The target is a four helix bundle protein from Weeksellaceae.

Target sequence: MNKIKINLDKSNLNAIVYILMNFEIPVEASNFAFKALLSICEDVCIKLEKKAITERKNTKNFNISLKYFEAFALENVLRLFLDQNNEEHYILNSARLVANQINAKL

Starting binder sequence: SEQRERFRALQAAMAEKTKDMSKEELKQYAKDFGVDLDELMAPGGLKSFKKLAEKVSDEMFLIVFPLLSKLVQLSN

All structures and outcomes here are computed predictions, and none has been tested by experiment.

## Step 1: Position 7

Might the binder with Phe7→Glu be expected to bind the target more poorly?

Result: Yes, much poorer binding is expected. Phe7, in the binder's first helix, rests against the target's Tyr68. Glutamate hydrogen-bonds to that tyrosine instead, and the binder's Arg4 gains a hydrogen bond to the target's Asn103. These bonds may not repay the cost of holding a negative charge beside an aromatic surface. The starting sequence remains the working design.

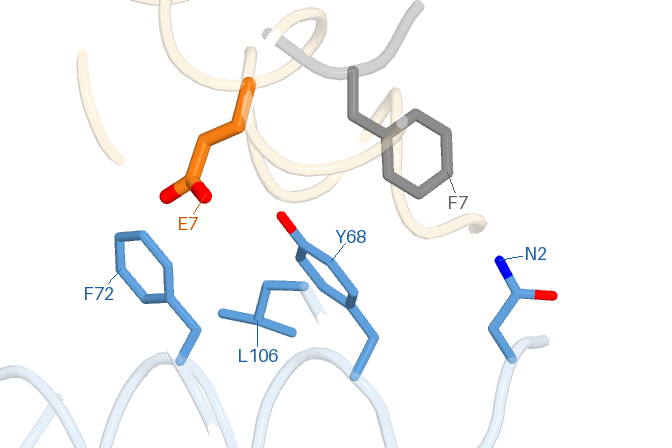
Phe7→Glu near the target's Asn2, Tyr68, Phe72 and Leu106, with the old side chain gray, the new one orange and target residues blue. Each close-up shows one of several predicted models, with close polar atoms joined by dashes; some don't hold up in repeat predictions, and the text doesn't count them.

## Step 2: Position 58

Does Asp58→Thr tend to improve or spoil predicted binding?

Result: It tends to spoil it badly, and is dropped. From helix 5, Asp58 hydrogen-bonds to both the backbone and side chain of the target's Asn2 and touches its Tyr68. Threonine keeps only the tyrosine contact, and the salt bridge from the binder's Glu54 to the target's Lys67 also disappears. A lone hydroxyl seems a poor substitute for a carboxylate that can accept several hydrogen bonds.

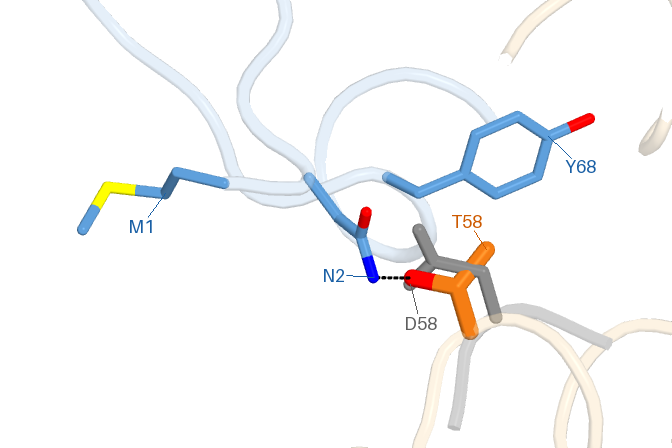
Asp58→Thr beside the target's Met1, Asn2 and Tyr68.

## Step 3: Positions 41 and 68

Is the variant with Met41→His and Leu68→Glu predicted to be a stronger binder than the working design?

Result: No, far weaker, so neither replacement stays. Met41 in helix 3 and Leu68 in helix 5 both lie against the target's Phe32. The variant cannot be placed reliably on the target, leaving its contacts unknown. Surrounding a phenyl ring with polar groups is plausibly costly, though either replacement could be responsible.

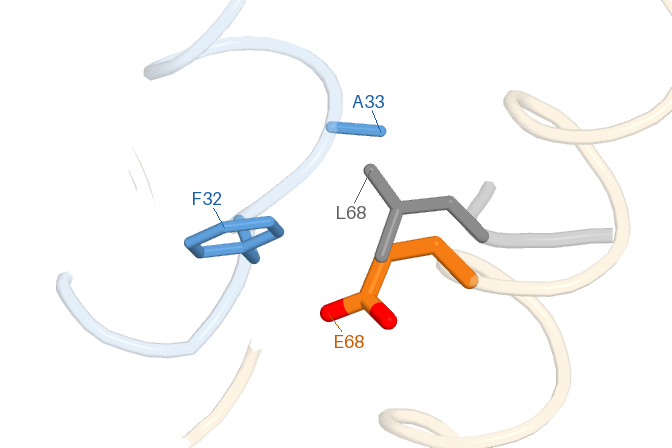
Leu68→Glu with the target's Phe32 and Ala33.

## Step 4: Positions 40 and 46

Is the binder predicted to be worse than the working design after Leu40→Phe and Leu46→Phe?

Result: Yes, it should bind worse, and the pair is set aside. Position 40, in helix 3, only grazes the target's Phe32 with either side chain. Position 46, in helix 4, sits against the target's Phe32, Lys35 and Ala36 both before and after. These contacts do not explain the decline; rigid rings may simply fit less comfortably than leucines.

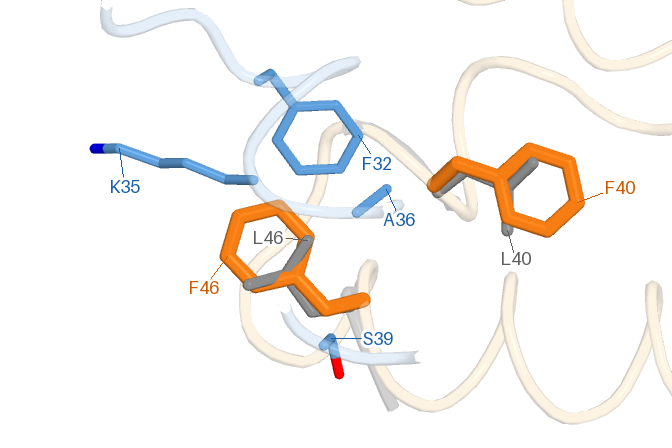
Leu46→Phe and Leu40→Phe near the target's Phe32, Lys35, Ala36 and Ser39.

## Step 5: Positions 49 and 65

Do Phe49→Tyr and Phe65→Met render the binder less effective in the prediction?

Result: Yes, much less effective, and both are discarded. Phe49 in helix 4 covers the target's Ala36 and Ile40, while Phe65 in helix 5 meets its Ala33, Leu37 and Phe72. No dependable binding arrangement emerges for the variant. Tyrosine adds a hydroxyl and methionine gives up a flat ring, and either could upset this nonpolar patch.

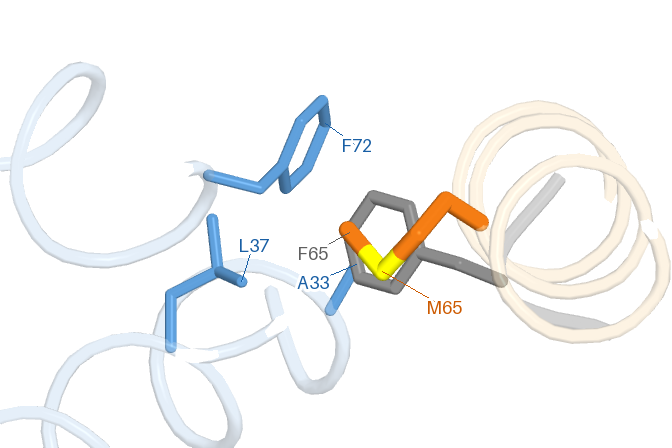
Phe65→Met facing the target's Ala33, Leu37 and Phe72.

## Step 6: Position 3

What would you expect Gln3→Asp to do to the strength of binding, if anything?

Result: Probably nothing; predicted binding is about the same, and the working design keeps glutamine. Near the start of helix 1, Gln3 lies against the target's Asn2 and hydrogen-bonds to it. The shorter aspartate hardly reaches it, while the binder's Phe7 gains contact with that asparagine. This hydrogen bond appears dispensable.

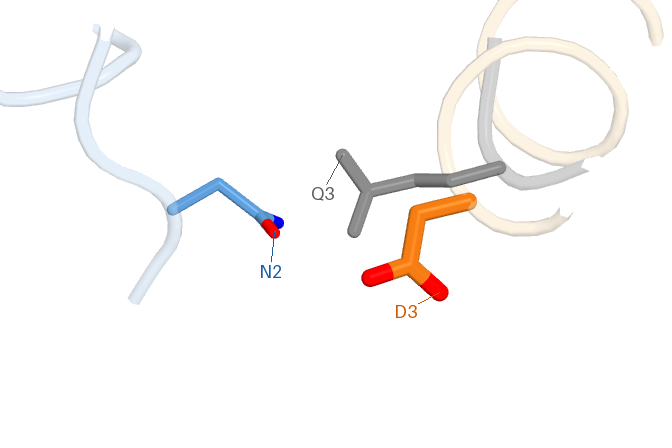
Gln3→Asp next to the target's Asn2.

## Step 7: Position 40

Might the Leu40→Pro variant be expected to bind more poorly?

Result: Yes, far poorer binding is expected, so leucine stays. Leu40 has only marginal contact with the target's Phe32, yet the variant's position on the target becomes uncertain. Proline lacks the backbone hydrogen a helix needs, so it may distort helix 3 and displace the binder's neighboring Met41.

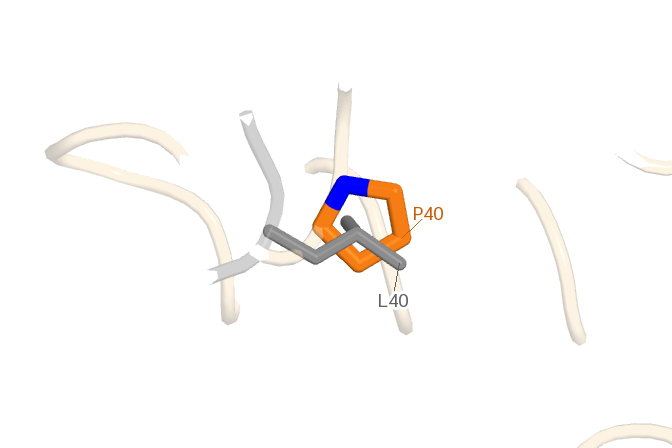
Leu40→Pro, with no target residue close enough to be drawn.

## Step 8: Positions 69 and 75

Do Ser69→Val and Ser75→Asn tend to improve or spoil predicted binding?

Result: They tend to improve it, and both enter the working design. The two positions are in helix 5. Position 69 just brushes the target's Ala33 as either serine or valine, and position 75 makes no lasting target contact in either form. Valine may suit the nonpolar neighborhood better, but the contacts reveal no cause, and neither replacement can be credited alone.

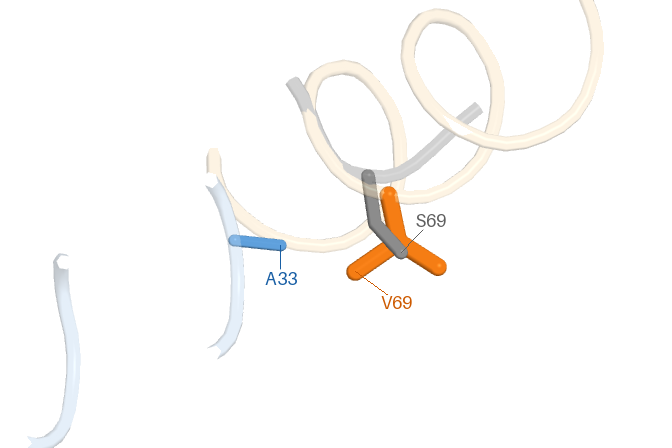
Ser69→Val near the target's Ala33.

## Step 9: Positions 49 and 50

Is the variant with Phe49→Ala and Lys50→Arg predicted to be stronger than the working design?

Result: No, much weaker, and it is abandoned. In helix 4, Lys50 lies along the target's Ser39 and Ile40, hydrogen-bonds to the serine and forms a salt bridge with its Asp43. The variant yields no trustworthy complex. Arginine preserves the charge, whereas alanine removes the ring covering the target's Ala36 and Ile40. That makes alanine the likelier cause, although this pairing cannot establish it.

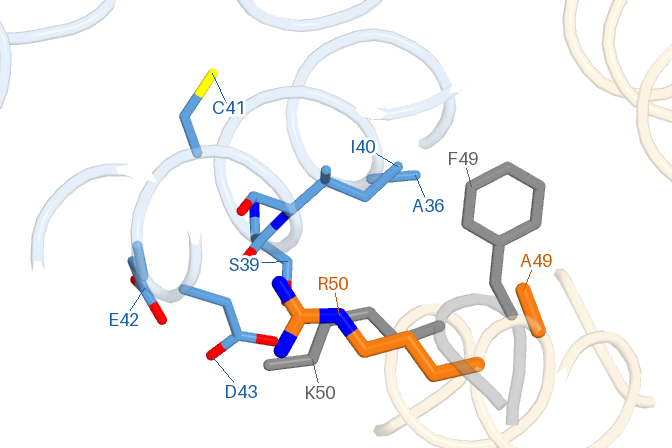
Lys50→Arg and Phe49→Ala, laid onto the earlier design's pose, near the target's Ala36, Ser39, Ile40 and Asp43.

## Step 10: Positions 8 and 65

Is predicted binding worse after Arg8→Ala and Phe65→Leu than in the working design?

Result: Yes, far worse, and neither is kept. Arg8 in helix 1 only skims the target's Asn103 and Leu106, while Phe65 is well seated against its Ala33, Leu37 and Phe72. How the variant would dock is unclear. Both leucine here and methionine in step 5 are nonpolar, hinting that the ring's shape matters, but each came with another replacement.

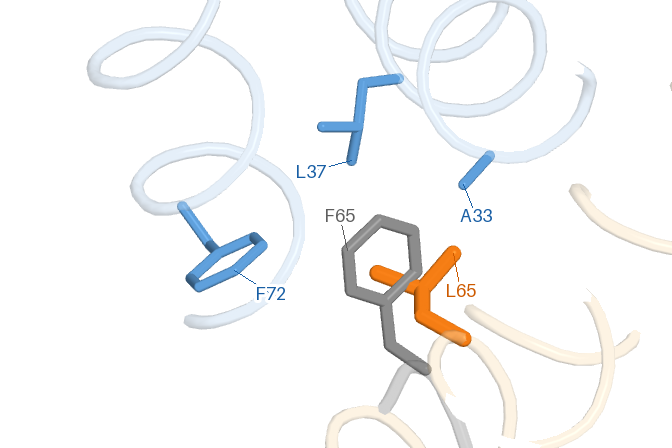
Phe65→Leu opposite the target's Ala33, Leu37 and Phe72.

## Step 11: Position 7

Does Phe7→Thr render the binder less effective in the prediction?

Result: No, about equally effective, and phenylalanine is retained. Threonine keeps only a faint contact with the target's Tyr68. The binder's Arg4 and Arg8 gain hydrogen bonds to the target's backbone at Ala104 and Asn103 respectively, while its Gln3 loses the bond to the target's Asn2. Since the ring can go, the setback in step 1 more likely reflects glutamate's charge.

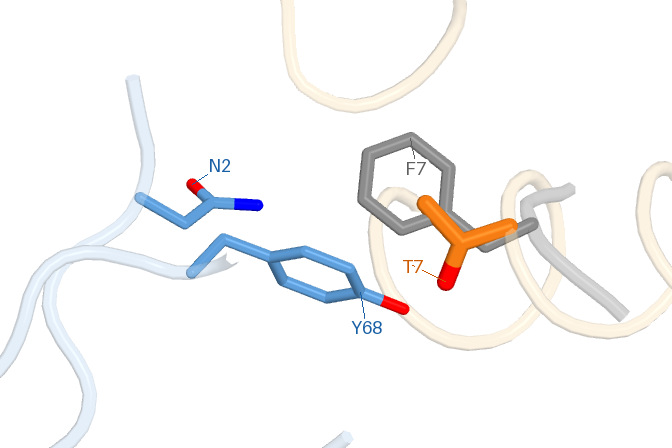
Phe7→Thr beside the target's Asn2 and Tyr68.

## Step 12: Position 41

What would you expect Met41→Asp to do to the strength of binding?

Result: Probably weaken it greatly, so methionine remains. Its long, flexible side chain lies against the target's Phe32, whereas the short, charged aspartate has no consistent target contact. The binder's Val72 picks up contact with that ring, apparently without compensating. Together with step 3, this suggests that position 41 needs a hydrophobic side chain.

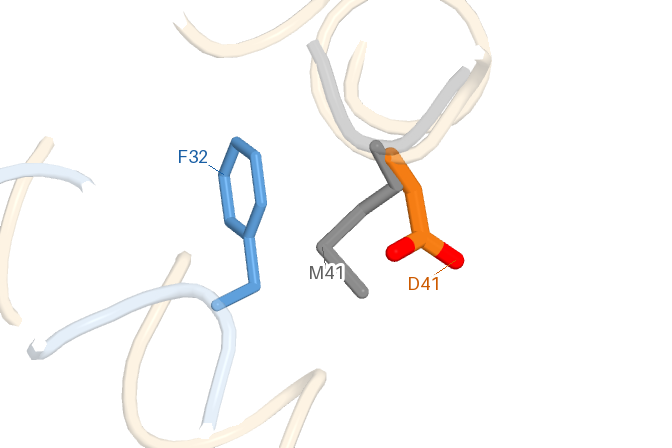
Met41→Asp with the target's Phe32.

## Step 13: Positions 3 and 40

Might the variant with Gln3→Ser and Leu40→Ile be expected to bind more poorly?

Result: No; binding should be similar, and the working design is unchanged. Serine gives up the hydrogen bond to the target's Asn2, a loss also tolerated in step 6. Isoleucine makes fuller contact with the target's Phe32 than leucine does. Both replacements may be neutral, or small effects may cancel.

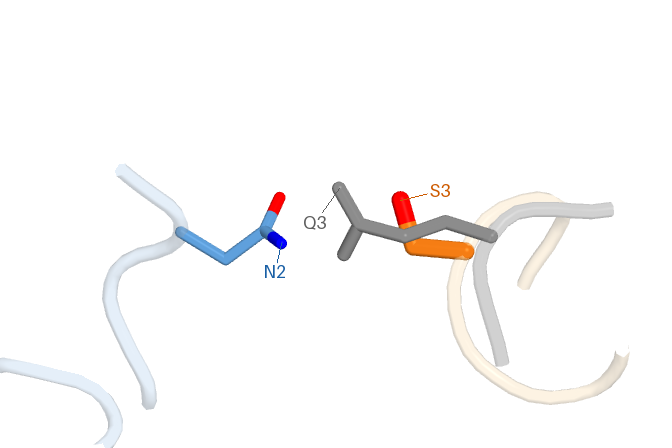
Gln3→Ser near the target's Asn2.

## Step 14: Position 15

Does Ala15→Arg tend to improve or spoil predicted binding?

Result: It tends to improve it, and joins the working design. Neither residue has a persistent target contact from this site in helix 1. Elsewhere, the binder's Arg8 gains a hydrogen bond to the backbone of the target's Asn103, and its Asp58 settles against the target's Asn2. The benefit may be indirect, perhaps through the positioning of helix 1, though the same Arg8 bond brought no net gain in step 11.

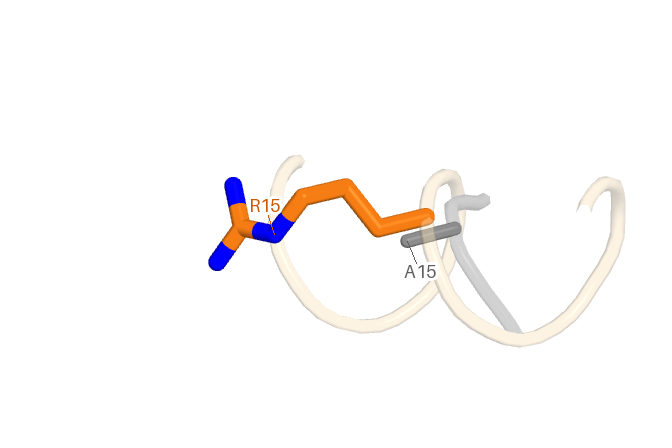
Ala15→Arg, with no target residue near enough to be shown.

## Step 15: Positions 4 and 45

Is the variant with Arg4→Tyr and Gly45→Met predicted to be stronger than the working design?

Result: No, far weaker, and both are rejected. From helix 1, Arg4 hydrogen-bonds to the backbone of the target's Asn103 and leans on its Ala104 and Leu106. Gly45, in helix 4, is just within reach of the target's Phe32. The variant has no reliable placement. Tyrosine lacks arginine's charge and multiple hydrogen-bond donors, and methionine may crowd a spot suited to glycine; either might matter.

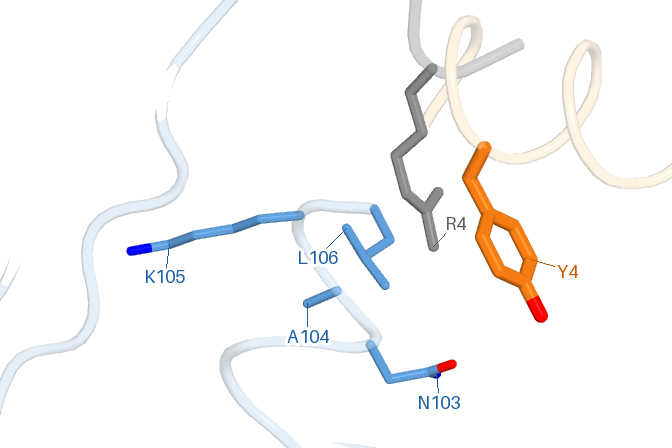
Arg4→Tyr by the target's Asn103, Ala104, Lys105 and Leu106.

## Step 16: Position 11

Is the binder predicted to be worse than the working design after Gln11→Asn?

Result: Yes, much worse, so glutamine stays. Gln11 in helix 1 lightly touches the target's Phe72, and asparagine, one carbon shorter, loses that contact. The binder's Leu62 also leaves that ring, and its Asp58 no longer nestles against the target's Asn2. Glutamine's reach, or its greater preference for helices, may help keep this region seated.

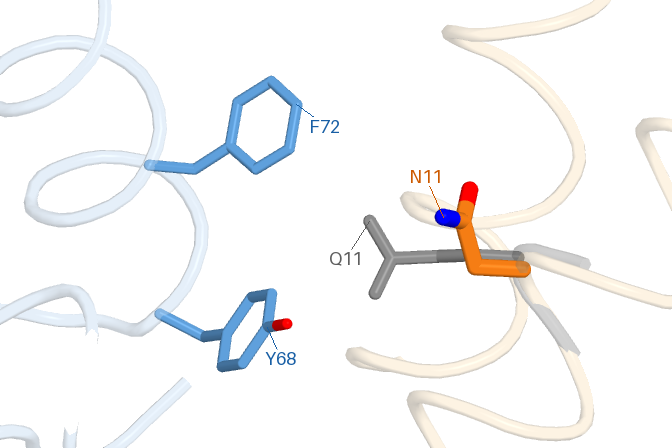
Gln11→Asn near the target's Tyr68 and Phe72.

## Step 17: Positions 56 and 72

Do Val56→Ile and Val72→Ser render the binder less effective in the prediction?

Result: No, more effective, and both are carried forward. Position 56, in a loop, only grazes the target's Met1 before and after. In helix 5, Ser72 keeps valine's contact with the target's Asn31 and adds a hydrogen bond to the backbone of its Ala33. The binder's Val69 now rests firmly against that alanine, although Asp58 loses some contact with the target's Asn2. A small hydroxyl plausibly suits this exposed backbone, but its effect is not separated from isoleucine's.

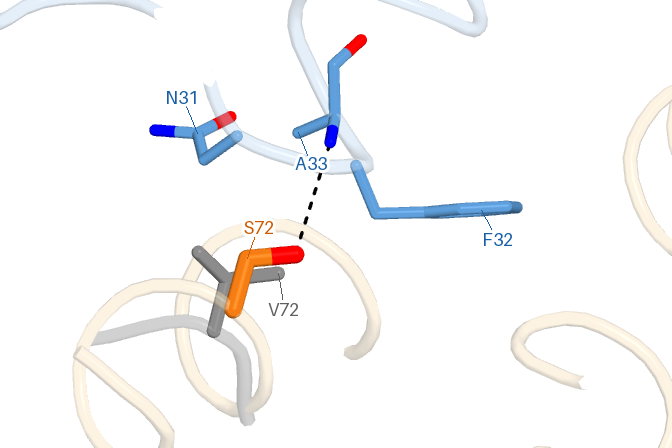
Val72→Ser beside the target's Asn31, Phe32 and Ala33.

## The final design

The best design overall carries Ala15→Arg, Val56→Ile, Ser69→Val, Val72→Ser and Ser75→Asn. It is predicted to bind far better than the start, with a confidently modelled interface.

Final sequence: SEQRERFRALQAAMREKTKDMSKEELKQYAKDFGVDLDELMAPGGLKSFKKLAEKISDEMFLIVFPLLVKLSQLNN

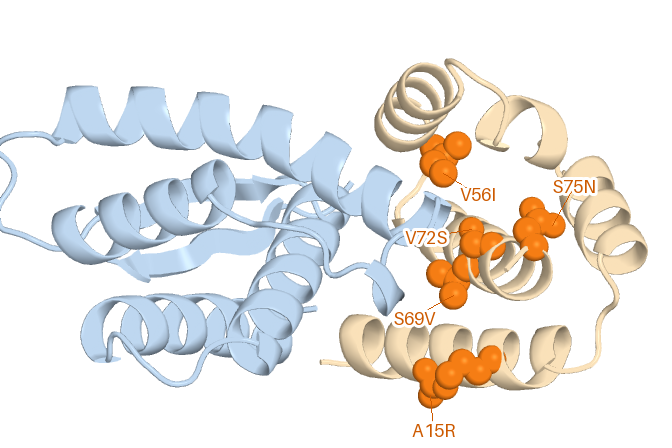
The whole final complex, with the target pale blue, the binder pale orange and side chains that differ from the start as orange spheres.

## What this target wants

The predictions favor a hydrophobic center. The binder's Met41, Leu46 and Leu68 surround the target's Phe32, while its Phe49, Phe61, Leu62 and Phe65 cover the target's Ala33, Ala36, Leu37, Tyr68, Phe69 and Phe72. Among these, only Met41 is tested alone.

Around that center, they favor polar groups with suitable reach. The best supported are the binder's Asp58, bonded to the target's Asn2, and Gln11, near its Phe72. The final model also pairs the binder's Lys50 and Glu54 with the target's Asp43 and Lys67, and directs the binder's Arg4, Arg8 and Ser72 toward target backbone. The modelled gains come from the margins, with Arg15 alone and the pairs Val69 with Asn75 and Ile56 with Ser72.

Binder position 3 appears tolerant, and position 7 accepts threonine. The predictions argue against negative charge at binder positions 7 and 41, proline at 40 and a shortened amide at 11, and, less certainly, against replacing Phe49 or Phe65.